Interviewer: The target is a helix-turn-helix domain protein from Bacteroidales: MENKSLGMIIREERKKKSLTQAQLGRLIGLKESRVSKIEHGAPITPEVASFILGKMGSALQINVVDKSGFNSEESDFVVSVINNFADEKKVPLTQAYSYIVTFKGMDFLRQYQDIEKTLSNQEIVNDVSRVCANNGGRL

The starting binder is this nanobody, with residues numbered sequentially along each chain: QWQLVESGGGLVQAGGSLRLSCTASGFTVSDYLMGWYRQTAGNEREWVAFIKTGGTIGYADSVKGRFTISRDNAKNTVYLQMNSLKPEDTAVYYCAALDMDRITDSWGQGTPVTVSS

Co-folded model of the target and the binder:
Amino acid sequence: MENKSLGMIIREERKKKSLTQAQLGRLIGLKESRVSKIEHGAPITPEVASFILGKMGSALQINVVDKSGFNSEESDFVVSVINNFADEKKVPLTQAYSYIVTFKGMDFLRQYQDIEKTLSNQEIVNDVSRVCANNGGRL
Amino acid sequence: QWQLVESGGGLVQAGGSLRLSCTASGFTVSDYLMGWYRQTAGNEREWVAFIKTGGTIGYADSVKGRFTISRDNAKNTVYLQMNSLKPEDTAVYYCAALDMDRITDSWGQGTPVTVSS
């Protein structure tokens, strides 16, 4: 499961409503080019996104959910990985958690945990570290 | 374009052997985690074996000691030697290249394996 940007949420809803970017632009008072930029990641606030979705007859709902997306056994593995990562990198547990979530390390574990569970703790930490570094992380 | 082409599947009696091949084009097999997966009707694909860029190999418990994964970098090919085959090994076998950094997998079309009793 992948987090969608606010722009991607707007694009998907526009497509569901069978609207072109130009049609959405007219509905919300923006040029087609601005709609395109928003959909491709131009920064907007949740308040602006809610306004845009509201013009399409939709609402933005923000929920706080368990970030792991894992069941109980999967959560135990992920907690172990985060602890081992923190120990190996000599950082506080909260820093390790935040880093791993921010730089796709959690997405990596979600996708590949069946393979990673067969590996040594050292190799798992190395894999997570590489994934995070290659996705913009600097520890 | 990345392509993975599996071959070597077929019908075999229990206790027999098959060797599956997976030839890659558009990328180098040694740059990615290469894996074999299998799928029976109505079930999710399950991981069978992998070989990492550094040569680390892993097997699912159900195939340990019977299956061997290997890589030939000169031929850009990954193999799965399947020995002592059982009827429960019957599945469609898929070769996969796992781009773990982008969390994106590439798959072949699959090669069916049937093990008769």

Designer: All the structures and binding effects here come from computation rather than measurement.

Interviewer: Does M100W, in the binder's CDR3, enhance binding?

Designer: No, predicted binding is diminished. Met100 rests against the target's Phe108 and Tyr112, while the tryptophan design has no reliable pose. Its double ring may be too bulky for that space. The starting design remains the baseline.

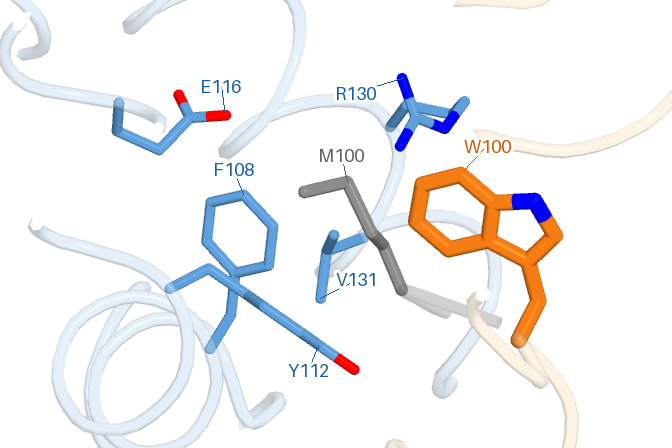
M100W laid onto the earlier pose, with the old side chain gray, the new one orange, and target residues including Phe108 and Tyr112 blue. Only one of the repeated predictions is pictured each time, with dashes for its possible hydrogen bonds; the discussion ignores those that don't recur across predictions.

Interviewer: Is M100L+D101W likely to gain or lose affinity?

Designer: Likely to lose a great deal. Besides changing Met100, it removes the binder's Asp101, which forms a salt bridge with target Arg130, a hydrogen bond to Asn134 and a backbone hydrogen bond to Asn135. No dependable pose emerges. Losing that charge pair is a plausible cause, but the substitutions cannot be judged separately.

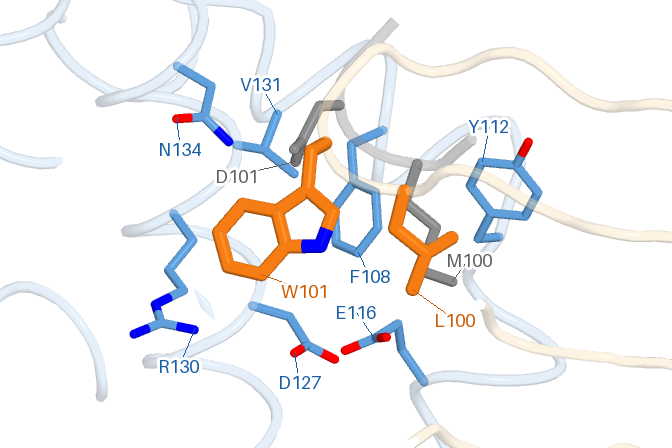
M100L+D101W, near target Phe108, Tyr112, Arg130 and Asn134.

Interviewer: Relative to the baseline, is M100F a tighter or a looser binder?

Designer: Neither; modelled affinity is about the same. Phenylalanine meets target Phe108 and Tyr112 just as methionine does, so a single aromatic ring seems to fit without adding anything. Met100 stays.

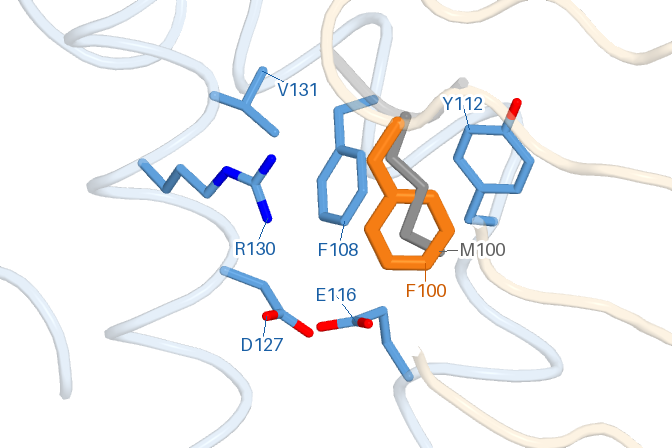
M100F, with target residues including Phe108 and Tyr112.

Interviewer: Is L33A, in CDR1, a neutral change?

Designer: No, it is predicted to be beneficial. Leu33 touches target Ile115. Alanine makes no lasting contact, but the binder's Met100 now reaches Ile115 instead. The shorter side chain may leave room for CDR3 to settle against this hydrophobic patch. L33A joins the baseline.

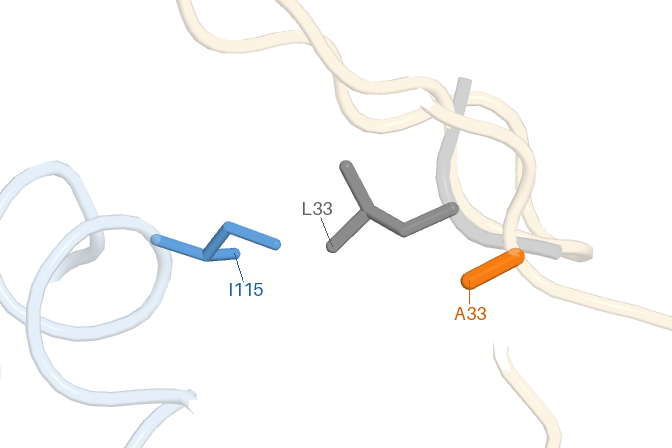
L33A, beside target Ile115.

Interviewer: Does D105M, in CDR3, reduce binding?

Designer: Yes, computed binding falls. Asp105 hydrogen-bonds to target Gln111 and Tyr112. Methionine lies against both but makes neither bond. The binder's Thr104 gains a backbone hydrogen bond to Tyr112, which apparently cannot make up for losing the polar side chain.

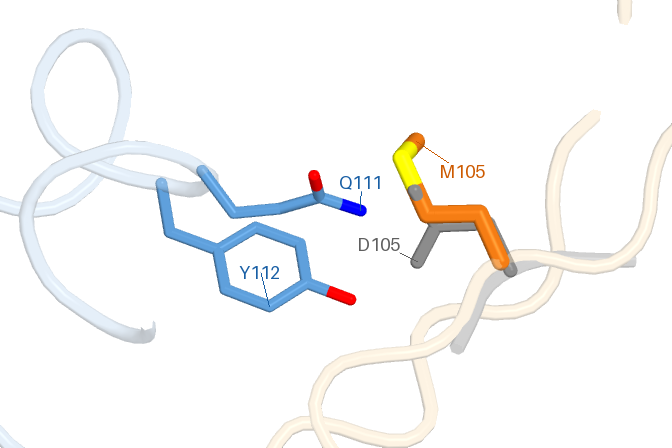
D105M, beside target Gln111 and Tyr112.

Interviewer: Is binding enhanced by D105N?

Designer: Yes, it is expected to be. Asparagine keeps aspartate's hydrogen bond and packing with target Tyr112, though the bond to Gln111 goes. The contacts alone don't explain the gain; perhaps a neutral amide is easier to withdraw from water than a charged carboxylate. The baseline is now L33A+D105N.

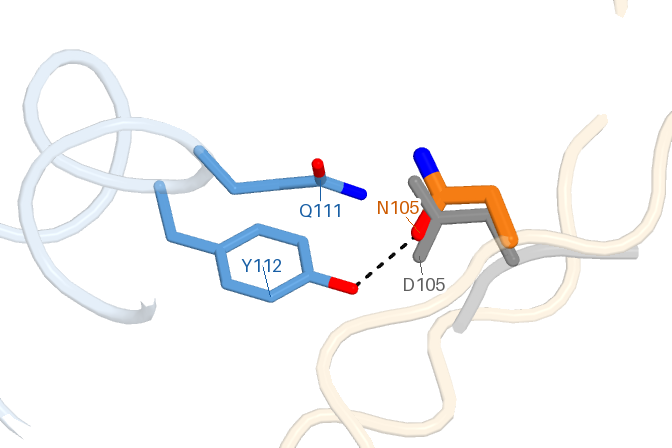
D105N, beside target Gln111 and Tyr112.

Interviewer: Would you expect M100V to gain or lose affinity?

Designer: It is likely to lose affinity. In this baseline, Met100 spans target Phe108, Tyr112 and Ile115. Valine keeps the aromatic partners but loses Ile115, which suggests that a short, branched side chain lacks the necessary reach.

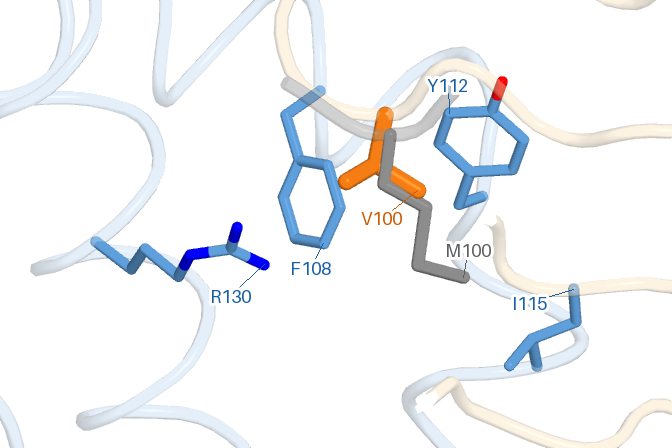
M100V, with target Phe108, Tyr112, Ile115 and Arg130.

Interviewer: Does L98F, also in CDR3, make a tighter or a looser binder than the baseline?

Designer: Far looser, by prediction. Leu98 sits against target Tyr112. Phenylalanine touches both Tyr112 and Ile115, while the binder's Met100 loses its own contact with Ile115. The ring may crowd out a neighbour that was better placed, so a new contact need not mean a better fit.

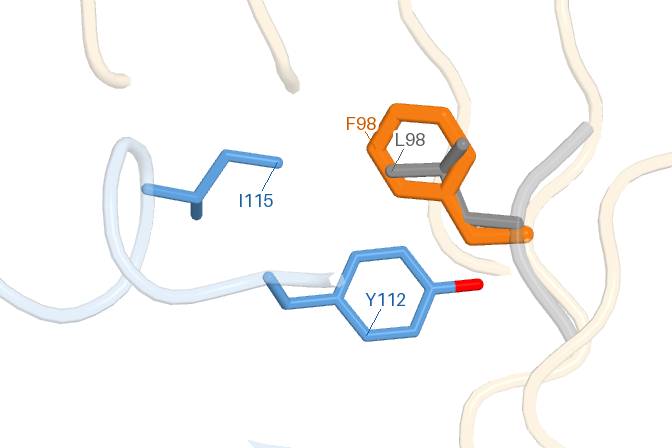
L98F, beside target Tyr112 and Ile115.

Interviewer: Is F50T, in CDR2, neutral as far as binding goes?

Designer: Yes, it is modelled as roughly neutral. Phe50 covers target Ile115 and Leu119, whereas threonine reaches only Ile115. The ring's contact with Leu119 therefore seems dispensable. With nothing gained, the baseline keeps Phe50.

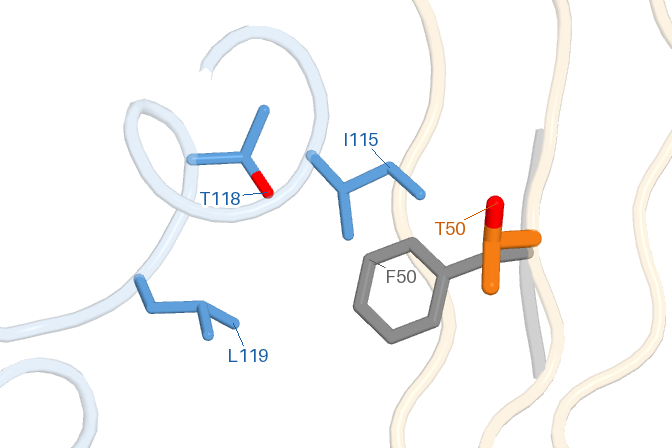
F50T, with target Ile115, Thr118 and Leu119.

Interviewer: Does I103L, in CDR3, reduce binding?

Designer: Yes, it lowers predicted binding. Ile103 nestles among the target's Lys104, Asp107, Phe108, Gln111 and Val131. Leucine still meets Lys104, Asp107 and Phe108, but exchanges Val131 for Tyr112 and engages Gln111 through a backbone hydrogen bond. Since the two side chains are the same size, the position of the branch probably matters.

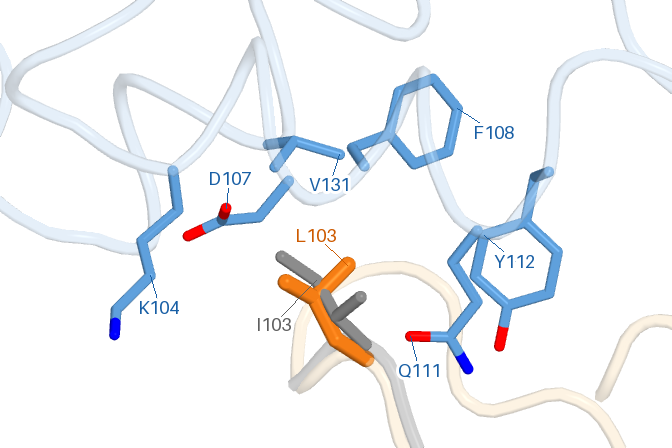
I103L, among target Lys104, Asp107, Phe108, Gln111, Tyr112 and Val131.

Interviewer: Is binding enhanced by K52H+I103E?

Designer: No, it is predicted to be greatly diminished, and the design cannot be placed on the target with confidence. Lys52, in CDR2, forms a salt bridge with target Asp127, which a shorter, mostly uncharged histidine would struggle to keep. Glutamate would bring a negative charge into Ile103's partly hydrophobic site, near target Asp107. Either or both could be responsible.

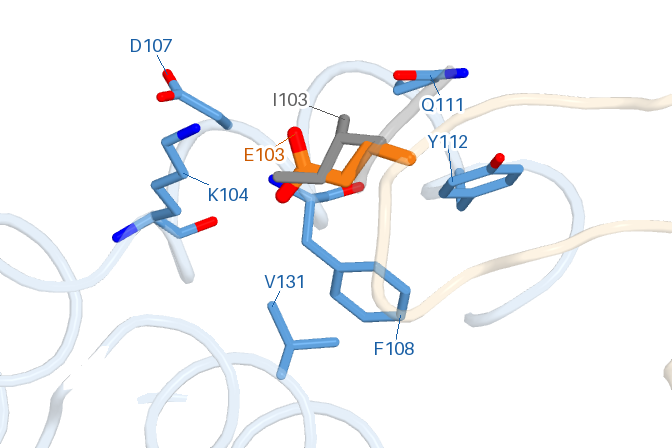
The I103E substitution, with target residues including Asp107, Phe108 and Val131.

Interviewer: Is V29I+N105D likely to gain or lose affinity?

Designer: Likely to lose it. Binder position 29, in CDR1, has no persistent target contact as valine or isoleucine. Asp105 keeps the interactions with target Tyr112 and restores the hydrogen bond to Gln111. The loss agrees with the earlier preference for asparagine, although V29I could contribute indirectly.

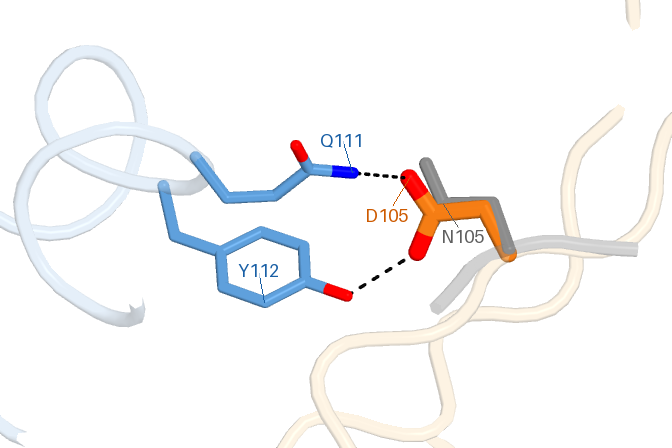
The N105D substitution, beside target Gln111 and Tyr112.

Interviewer: Compared with the baseline, is I103R tighter or looser?

Designer: Looser, as modelled. Like leucine, arginine keeps target Lys104, Asp107 and Phe108, trades Val131 for Tyr112, and makes a backbone hydrogen bond to Gln111. It adds a hydrogen bond to Asn135, but also puts a positive charge near the target's Lys104. Repulsion and a poorer fit may outweigh the new bonds.

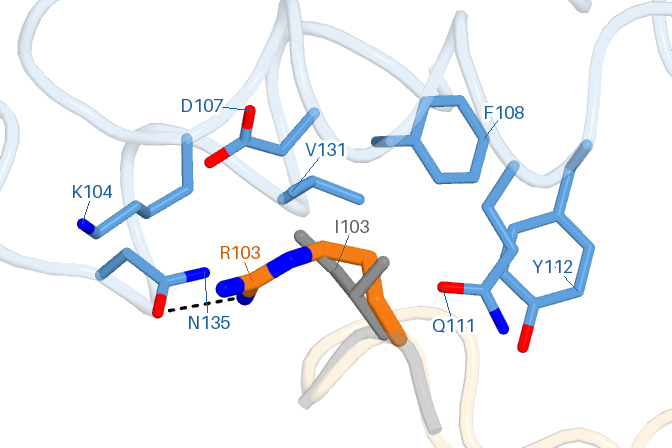
I103R, with target residues including Lys104, Gln111, Val131 and Asn135.

Interviewer: Is K52E a neutral change for binding?

Designer: No, it is predicted to be severely detrimental. The binder's Lys52 pairs with target Asp127, despite lying near the positive Arg130. The glutamate design yields no trustworthy pose, so its contacts are unknown, but reversing the charge probably turns attraction to Asp127 into repulsion.

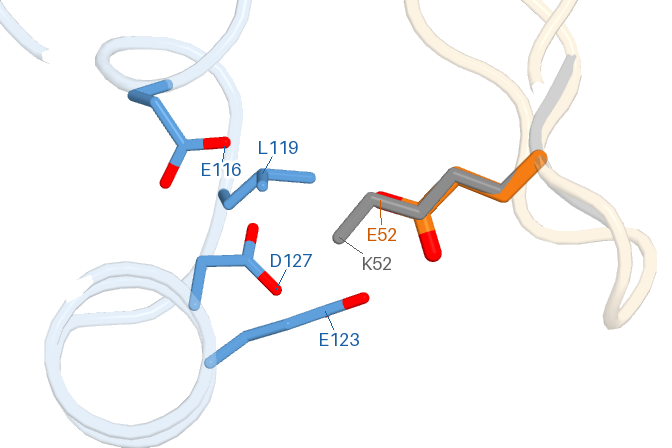
K52E laid onto the earlier pose, with target Glu116, Leu119, Glu123 and Asp127.

Interviewer: Does T56R+T104K reduce binding?

Designer: No, it increases computed binding. In CDR2, Thr56 hydrogen-bonds to target Glu123; arginine makes this a salt bridge and also lies along Leu119. In CDR3, Thr104's backbone hydrogen bond to target Tyr112 is lost, and the new lysine only grazes Gln111 and Tyr112. The contacts make Arg56 a plausible source of the gain, but neither substitution is tested alone. Both enter the baseline.

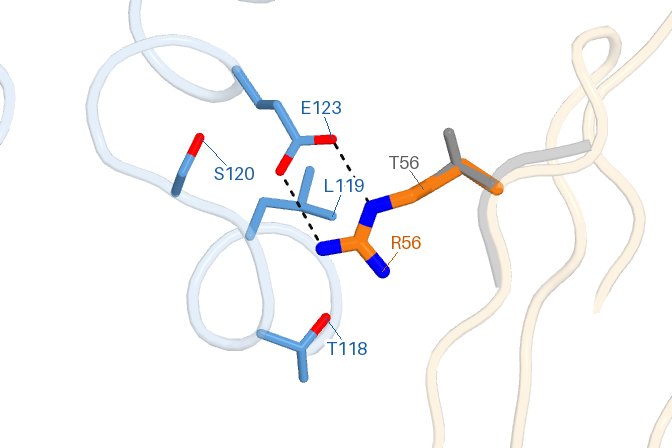
The T56R substitution, with target Thr118, Leu119, Ser120 and Glu123.

Interviewer: Which design comes out best overall?

Designer: L33A+T56R+T104K+D105N, which is predicted to bind far better than the starting nanobody and has a confidently modelled interface. Its sequence is: QWQLVESGGGLVQAGGSLRLSCTASGFTVSDYAMGWYRQTAGNEREWVAFIKTGGRIGYADSVKGRFTISRDNAKNTVYLQMNSLKPEDTAVYYCAALDMDRIKNSWGQGTPVTVSS

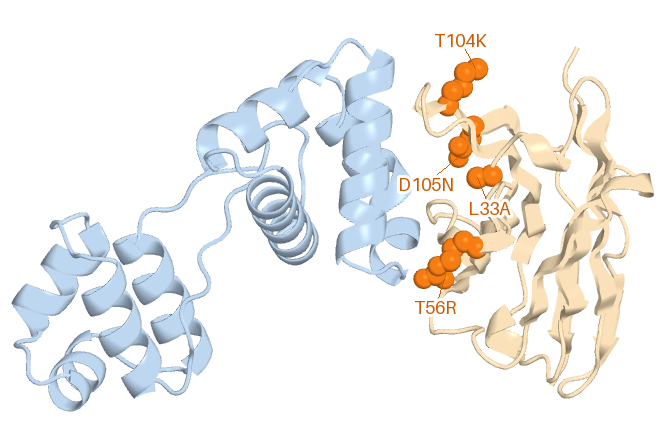
The whole final complex, with the target pale blue, the binder pale orange, and side chains that differ from the start as orange spheres.

Interviewer: What does this target want from a binder?

Designer: The predictions favor well-fitted hydrophobic side chains against the target's Phe108, Tyr112 and Ile115. On the binder, that means leucine at 98, methionine's reach at 100 and isoleucine's shape at 103, with a small alanine at 33. The binder's Trp47 and Phe50 extend this surface toward target Thr118 and Leu119, though position 50 tolerates threonine.

Around that patch, they favor complementary charges: binder Lys52 with target Asp127, Arg56 with Glu123, and Asp101 with Arg130, although positions 56 and 101 change only in paired substitutions. At binder position 105, they prefer a neutral amide that hydrogen-bonds to target Tyr112.

The binder choices they disfavor are phenylalanine at 98, tryptophan or valine at 100, leucine or arginine at 103, methionine at 105 and a negative charge at 52.